Shaping a nanobody to fit an acyl carrier protein

The chemical problem at this site is to cover exposed hydrophobic side chains while accommodating the charged groups around them. The target, an acyl carrier protein from Actinomycetes, presents a mostly helical surface where phenylalanines and leucines lie among acids and arginines. All structures and outcomes here are computed, and none has been tested by experiment.

Target sequence: MRAIDYPRVLEEVEACWRDVAPTSAMTLAPHDNLFEGGADSFTFIRLVRSVEAACEVTLPLLEVFEDPQLATIARCVIEARRR

Starting nanobody: QVQLQESGGGLVQAGGSLRLSCAASGTISSLPFMGWYRQAPGKEREFVATIILTSRAQYADSVKGRFTISRDNAKNTVYLQMNSLKPEDTAVYYCAVTDTYPDPTQYWGQGTQVTVSS

Here is the predicted structure of the unmutated complex.
């Protein structure tokens, strides 16, 4: 997977966020903290699982939690595909 | 199947400290999130802090450096140490547990009032 796939993967991650986010949630920029953007732990785990299904990868849950951003999730998807 | 019992709320003067506790009982997965949320009168419930395992935590920007979340795994209890309290911290504080296995499930406590007077 080439580095140029990041924008396409990020778009997929953003779509997953829109599917799981509560109605009151803010629109997120890629580096916004998910928990400040309206996620709680329930939304967070649902987002991770939605991205795993859509992108057909397994994500490192604890690594994503340490830096909980859409951009981090997208980077982790790209890394998981290279393995 | 998870029950949550919160304690430690009360009235405190600005600059003071409180420690909230929430004991979880029942069947919990091996990797739950435990956390605190708050709701002030007339406002939506907002995120305060969450922890997974014993040390991996996230905080709202408004409480960073003043609040510390911690967890005692042997007691299935989560704590919120609140220092340097401000009147804007006045709210009902809710404990929440998110069980991640087999499917995500979330449980809420009934809340404990924290009132910070100026």
């Amino acid at each position: 997977m080439r580095a140029i796939d990041y924008p396409r993967v990020l778009e997929e991650v953003e779509a997953c966020w829109r599917d799981v986010a509560p109605t009151s949630a803010m629109t997120l920029a890629p580096h916004d903290n998910l928990f400040e953007g309206g996620a709680d732990s329930f939304t967070f785990i649902r987002l991770v699982r939605s991205v795993e299904a859509a992108c057909e990868v397994t994500l490192p849950l604890l690594e994503v939690f340490e830096d909980p951003q859409l951009a981090t999730i997208a980077r982790c998807v790209i890394e998981a595909r290279r393995r | 199947q998870v029950q949550l019992q919160e304690s430690g709320g009360g009235l405190v003067q600005a600059g003071g400290s409180l420690r909230l506790s929430c004991a979880a009982s029942g069947t919990i997965s091996s990797l739950p999130f435990m956390g605190w949320y708050r709701q002030a009168p007339g406002k939506e419930r907002e995120f305060v802090a969450t922890i997974i395992l014993t040390s991996r935590a996230q905080y709202a920007d408004s409480v960073k450096g003043r609040f510390t979340i911690s967890r005692d795994n042997a007691k299935n209890t989560v704590y919120l140490q609140m220092n340097s309290l401000k009147p804007e911290d006045t709210a009902v504080y809710y404990c929440a547990v998110t069980d991640t296995y087999p499917d995500p499930t979330q449980y809420w406590g009934q809340g404990t009032q924290v009132t910070v007077s100026s």

Numbering runs sequentially along each chain, not by an antibody scheme. Replacements are always in the binder, mostly in or beside its binding loops, CDR1, CDR2 and CDR3. Each mutant is made from and compared with the incumbent, the best design so far.

Is the combined effect of F33V, T50W and T105M on affinity enhancing, neutral or detrimental? Prediction: Strongly detrimental. In CDR1, Phe33 lies against the target's Ser41, Phe44 and Phe65, whereas valine reaches only Ser41. In CDR2, tryptophan keeps Thr50's aromatic neighbours but gives up its hydrogen bond to target Ser41. CDR3 position 105 stays peripheral. Lost aromatic packing is a plausible cause, though the replacements are not separated.

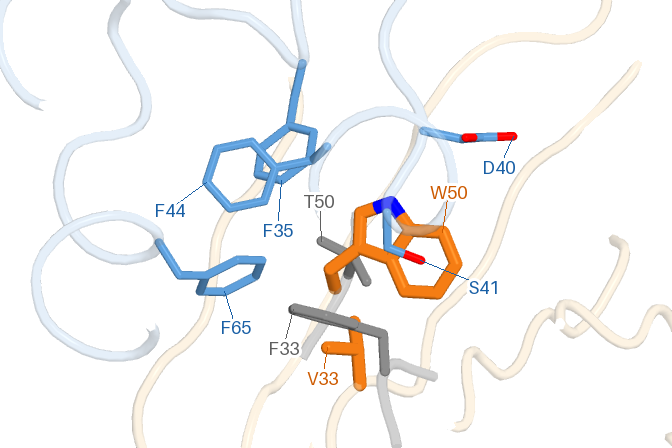
T50W and F33V near target Phe35, Ser41, Phe44 and Phe65, with old side chains gray, new ones orange and target residues blue. These views use one predicted model apiece and draw its polar contacts as dashes; the discussion ignores those that don't recur across predictions.

Claim: the Q106R mutant and the incumbent bind about equally. True or false? Prediction: False; the mutant binds better. Gln106 in CDR3 rests against target Phe42. Arginine keeps that contact and adds a salt bridge to target Asp40, which probably explains the gain, even though binder Pro102 loses a backbone hydrogen bond. This mutant becomes the incumbent.

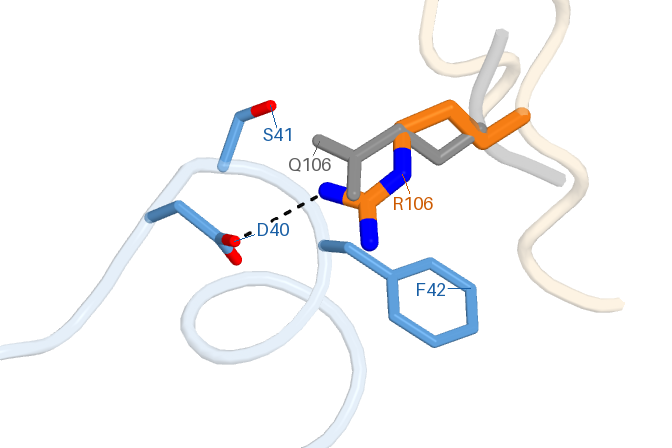
Q106R beside target Asp40, Ser41 and Phe42.

How is binding affected by F33L, I52L and T105E? Prediction: Very negatively. The incumbent covers target Phe65 with both Phe33 and CDR2's Ile52, while Thr105 only grazes target Phe42. The mutant cannot be placed reliably on the target, so there are no new contacts to explain the loss.

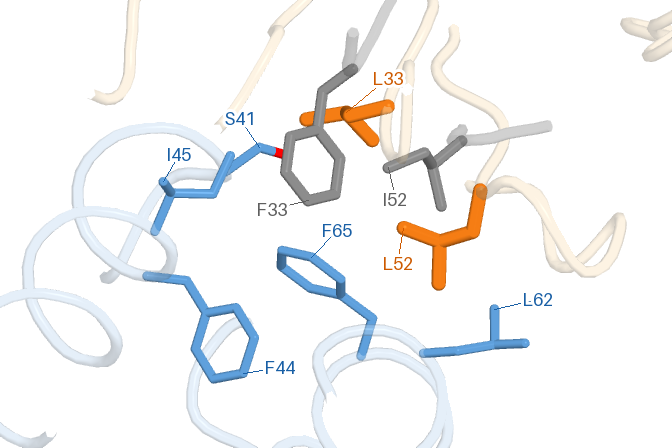
F33L and I52L with target Ser41, Phe44, Leu62 and Phe65.

Classify L31V, T98N and P104D together: enhancing, neutral or detrimental? Prediction: Strongly detrimental. In CDR3, Asp104 forms a salt bridge with target Arg49 but abandons proline's contacts with Phe42 and Arg46. Asn98 keeps threonine's hydrogen bond to target Ser41 with less packing, and Val31 in CDR1 loses a faint touch on the target. The new charge pair apparently cannot repay the lost packing and a lost backbone hydrogen bond from binder Thr100.

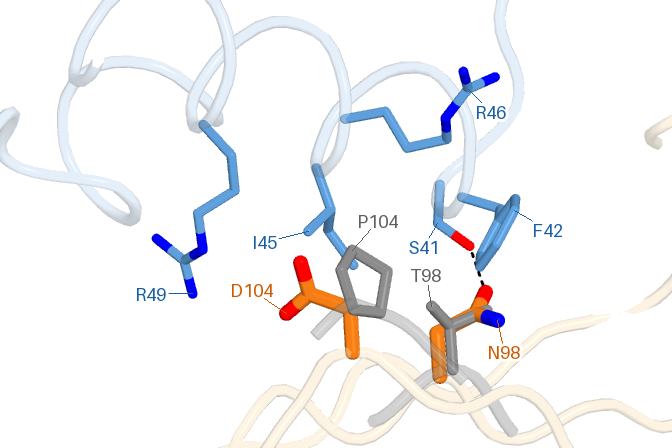
P104D and T98N with target Ser41, Phe42, Ile45, Arg46 and Arg49.

Claim: a mutant with T50Y, T98F and T100E binds about as well as the incumbent. True or false? Prediction: False; it binds far worse. Thr50 and Thr98 both sit against target Ser41, and Thr100 in CDR3 meets Ile45. No dependable binding arrangement emerges for the mutant. Two rings may crowd spaces suited to threonine, and an acid may sit poorly beside isoleucine.

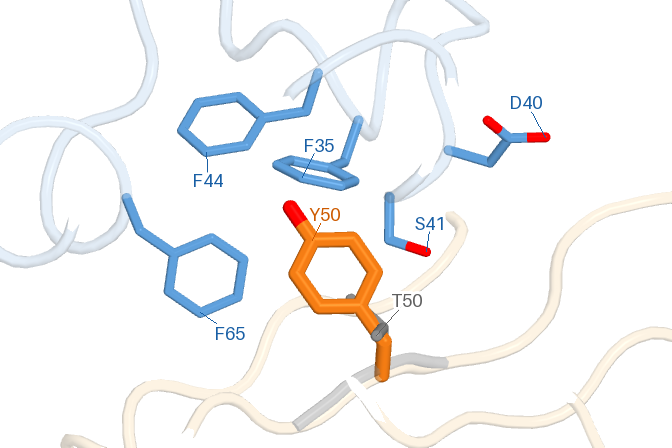
T50Y, laid onto the earlier design's pose, near target Phe35, Ser41, Phe44 and Phe65.

What do L31I, F33L and Y59H do to binding? Prediction: They weaken it. Leu33 retains the target's Ser41 and Phe65 but trades Phe44 for Ile45. Ile31 makes no lasting contact, and CDR2 position 59 stays at the fringe. Leucine may be an incomplete substitute for a flat aromatic ring, although it is not tested alone.

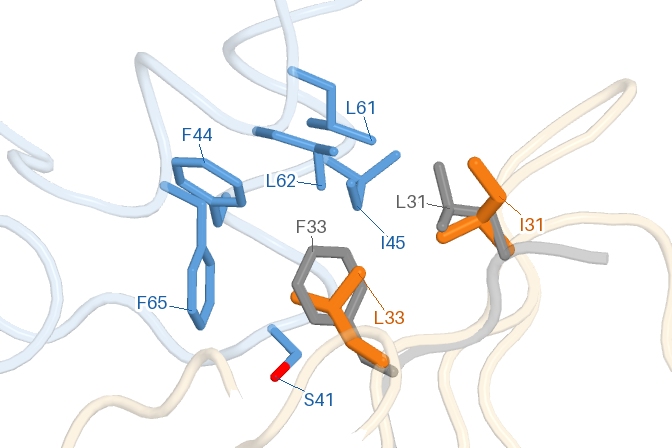
F33L and L31I with target Phe44, Ile45, Leu61, Leu62 and Phe65.

Are I52L, Y101S and R106E jointly enhancing, neutral or detrimental? Prediction: Neutral. Leu52 adds target Leu61 to isoleucine's contacts with Leu62 and Phe65, while CDR3 position 101 remains marginal. Glu106 still meets target Phe42, but the bridge to Asp40 disappears, as does one from binder Arg56 to target Glu66. Extra hydrophobic contact may offset these losses, so neither bridge looks indispensable. The incumbent stays.

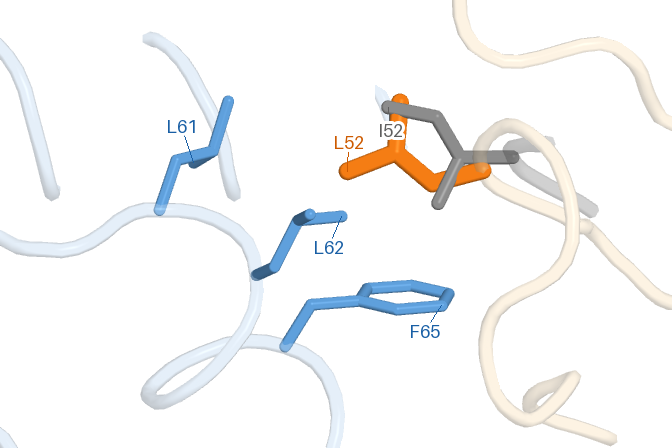
I52L with target Leu61, Leu62 and Phe65.

Claim: L31A, Q58M and T98L leave binding about the same. True or false? Prediction: False; the mutant binds worse. Gln58 in CDR2 hydrogen-bonds to target Asn33 and the backbone of Phe65. Methionine preserves its packing against target Phe35, Phe65 and Pro68 but makes neither bond. Leu98 gains target Ile45 while losing the Ser41 hydrogen bond, and Ala31 falls out of contact. The missing polar anchors are a likely contributor.

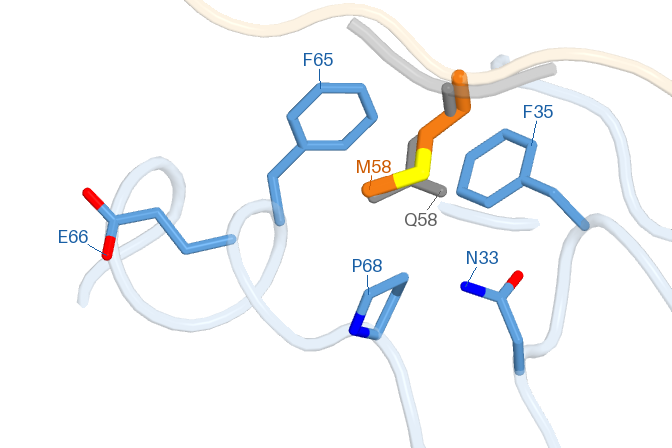
Q58M with target Asn33, Phe35, Phe65 and Pro68.

How does binding respond to I52V, A57V and T98V? Prediction: Positively. Val52 still meets target Leu62 and Phe65, and CDR2 position 57 only brushes Phe65, before and after. Val98 exchanges threonine's contact with target Ser41 for Ile45 and keeps Phe42. Binder Phe33 also gains target Ile45 and Leu61. A closer hydrophobic fit may be responsible, but no single replacement can claim it. All three pass into the new incumbent.

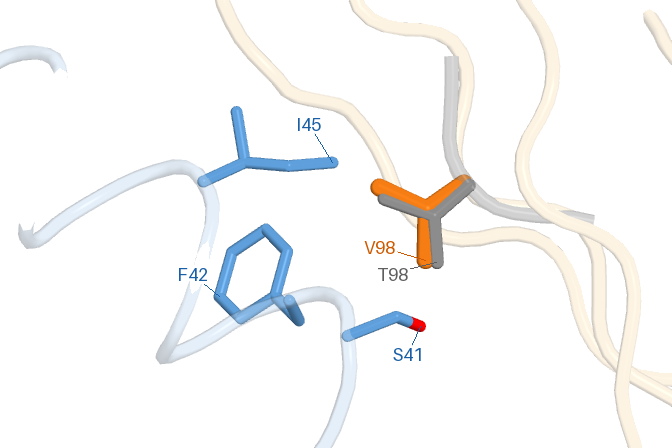
T98V with target Ser41, Phe42 and Ile45.

Classify the effect of L53F, R56Y and Y101K: enhancing, neutral or detrimental? Prediction: Strongly detrimental. In CDR2, Phe53 makes fuller contact with target Leu62, and Tyr56 keeps arginine's neighbours but cannot form its salt bridge to target Glu66. Lys101 gives up tyrosine's packing against target Arg49 and brings a like charge near it. Poorer charge matching may contribute at both places.

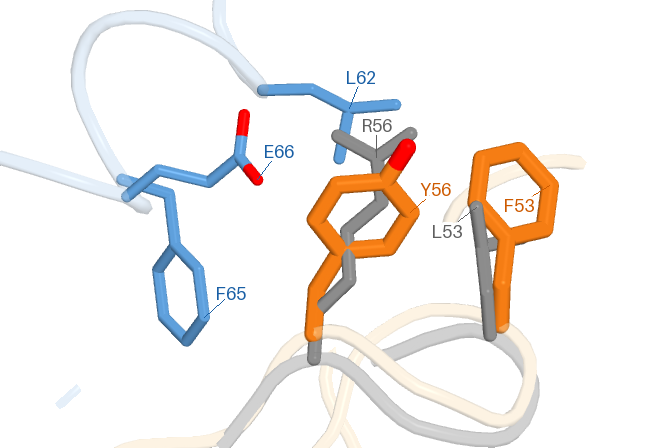
R56Y and L53F with target Leu62, Phe65 and Glu66.

Claim: the mutant carrying M34R, L53E and R56K matches the incumbent. True or false? Prediction: True; they bind about equally. Lys56 preserves the bridge to target Glu66 and the contacts with Leu62 and Phe65. Position 53 only skims target Leu62 with either residue, and CDR1 position 34 has no steady contact. With these interactions little changed, the incumbent stays.

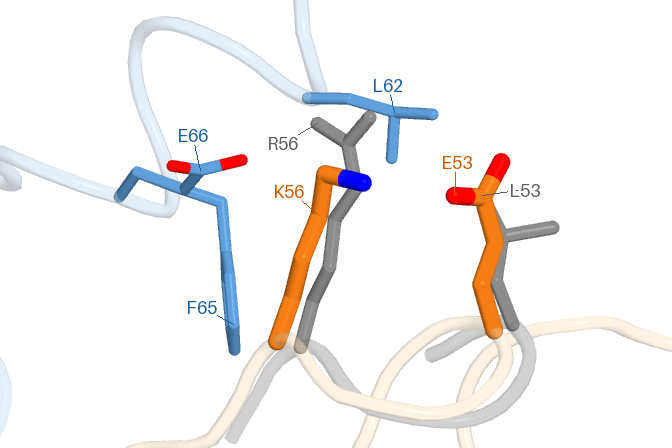
R56K and L53E with target Leu62, Phe65 and Glu66.

How is binding affected by R56Y, V57W and V98F? Prediction: Very negatively. Tyr56 again forfeits the bridge to target Glu66, and Trp57 adds bulk with hardly any contact. Phe98 swaps target Ile45 for Ser41, while binder Tyr37 and Arg106 both lose their polar links to target Asp40. The large ring at 98 may disturb that neighbourhood.

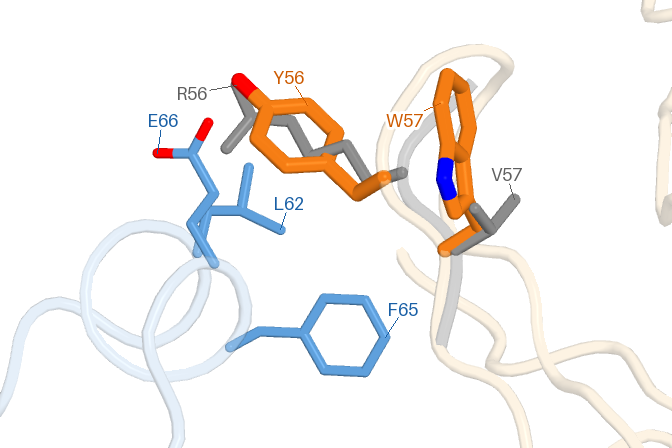
R56Y and V57W with target Leu62, Phe65 and Glu66.

Is L53E alone enhancing, neutral or detrimental? Prediction: Neutral. Leucine scarcely reaches target Leu62, and glutamate lies against it somewhat more fully. This edge position seems to tolerate a charge, perhaps because the carboxylate can stay in water. The replacement is not kept at this step.

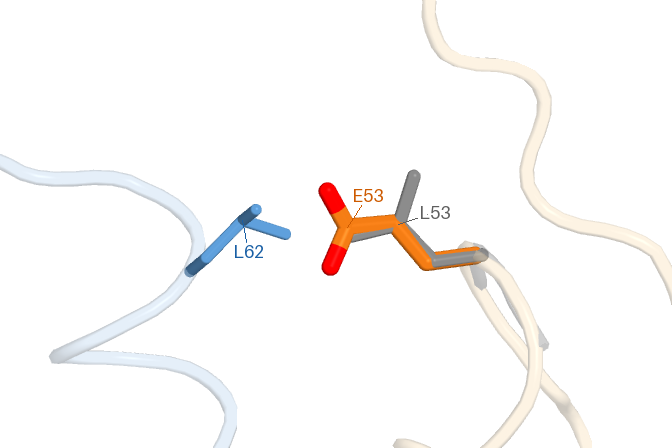
L53E beside target Leu62.

Claim: with P32N, V57A and V98T, binding is about unchanged. True or false? Prediction: True, so the incumbent stays. Thr98 regains the hydrogen bond to target Ser41 and keeps Phe42 and Ile45. Position 57 remains marginal, and CDR1 position 32 has no steady contact either way. Undoing two earlier replacements costs little here, which suggests that either small branched residue suits 98.

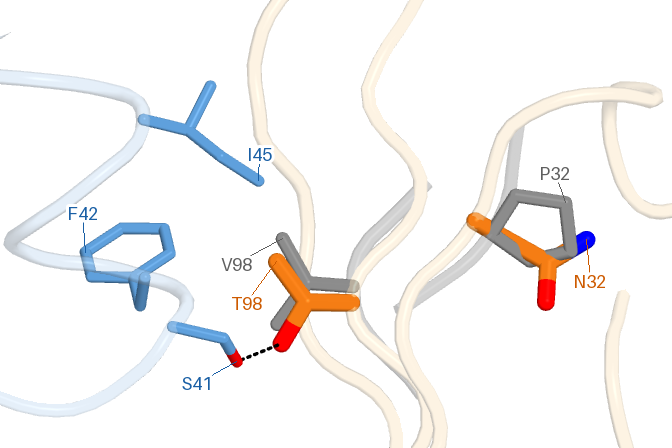
V98T and P32N with target Ser41, Phe42 and Ile45.

What does R56K alone do to binding? Prediction: Very little. Like arginine, lysine lays its chain along target Leu62 and Phe65 and pairs its charge with Glu66. A long, positive side chain of either kind appears to serve, and the incumbent keeps arginine.

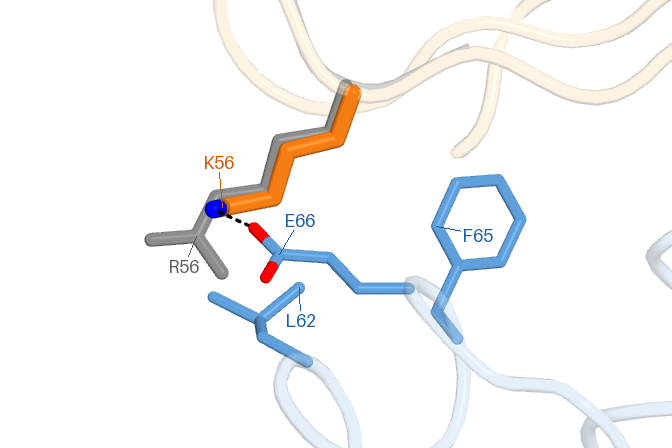
R56K with target Leu62, Phe65 and Glu66.

Classify F33V, Y101A and P102D together: enhancing, neutral or detrimental? Prediction: Strongly detrimental. The incumbent's Phe33 spans target Ser41, Phe44, Ile45, Leu61 and Phe65, while Tyr101 and, faintly, Pro102 meet Arg49. The mutant finds no trustworthy position on the target. Removing two rings and a proline that may brace CDR3 could explain this, but contacts cannot confirm it.

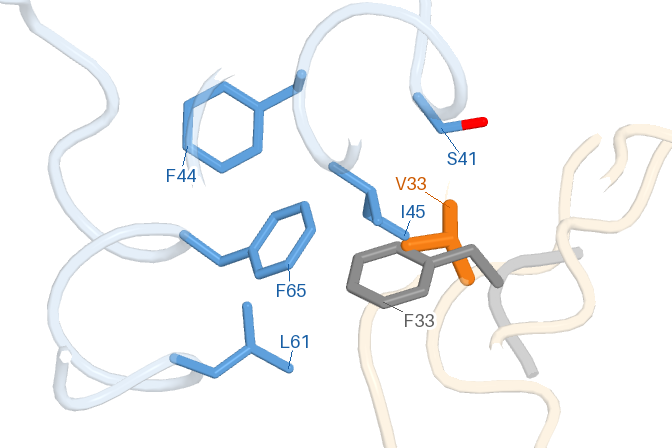
F33V with target Ser41, Phe44, Ile45, Leu61 and Phe65.

Claim: the P32N, L53E and T54S mutant and the incumbent bind about equally. True or false? Prediction: False; the mutant binds better and becomes the incumbent. Glu53 settles against target Leu62, as it does in the neutral single mutant. Position 32 and CDR2 position 54 have no steady target contact before or after. The contacts do not explain this gain.

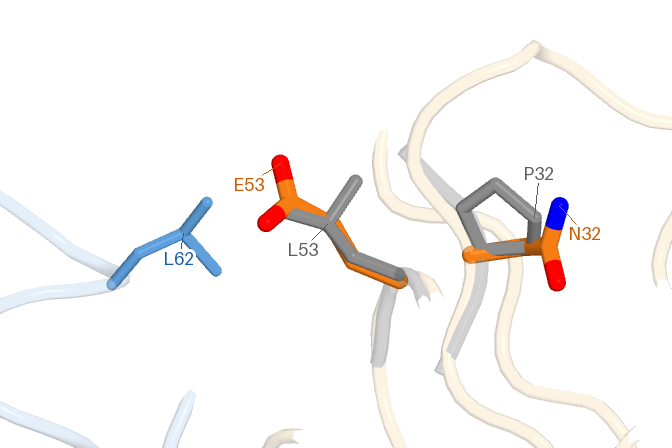
L53E and P32N near target Leu62.

How is binding affected by F33M, V57G and R106T? Prediction: Negatively. Met33 reaches target Phe35 and Phe44 but loses Leu61, and Gly57 drops a faint contact with Phe65. Thr106 loses the bridge to target Asp40 and most of the contact with Phe42. A flexible chain replacing the ring at 33 and a short one at 106 may both contribute.

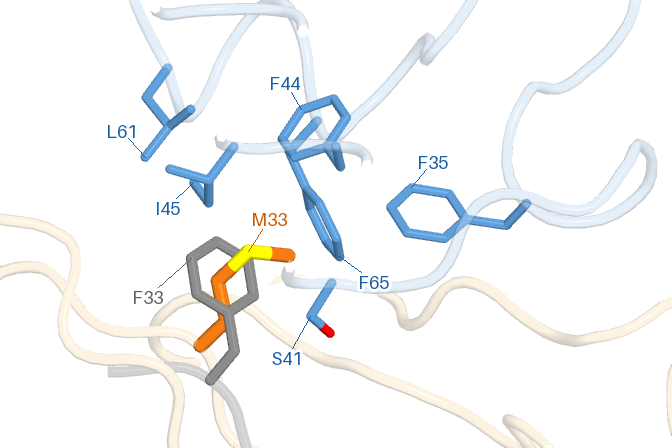
F33M with target Phe35, Phe44, Ile45, Leu61 and Phe65.

The best design overall carries P32N, I52V, L53E, T54S, A57V, T98V and Q106R. It is predicted to bind far better than the starting nanobody, with a confidently modelled interface.

Final sequence: QVQLQESGGGLVQAGGSLRLSCAASGTISSLNFMGWYRQAPGKEREFVATIVESSRVQYADSVKGRFTISRDNAKNTVYLQMNSLKPEDTAVYYCAVVDTYPDPTRYWGQGTQVTVSS

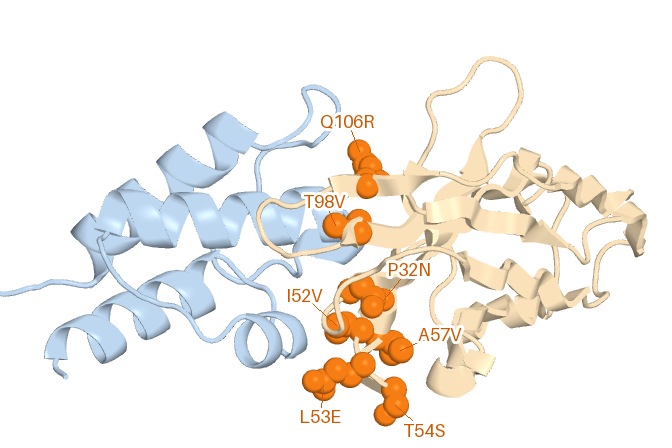
The final complex, with the target pale blue, the binder pale orange and side chains that differ from the start as orange spheres.

The predictions favor a binder that covers the target's hydrophobic patch with an aromatic ring and compact neighbours. Binder Phe33 is central: every mutant replacing it fares worse, though always with other replacements present. Around it, the favored residues are threonine at 50 against target Phe35 and Phe65, an aliphatic residue at 52 against Leu62 and Phe65, and valine or threonine at 98 against Phe42 and Ile45. Binder Thr100 and Pro104 extend that cover.

At the rim, the predictions favor side chains that combine packing with a polar partnership: arginine at 106 for target Asp40, arginine or lysine at 56 for Glu66, and glutamine at 58 for Asn33 and the Phe65 backbone. Only Arg106 shows a predicted gain in isolation, and its salt bridge appears helpful rather than essential. Position 53 tolerates leucine or glutamate. On the evidence of combined mutants, the changes to avoid are losing the ring at 33, adding bulky rings at 50 or 98, putting tyrosine at 56, and trading CDR3 packing for acidic side chains.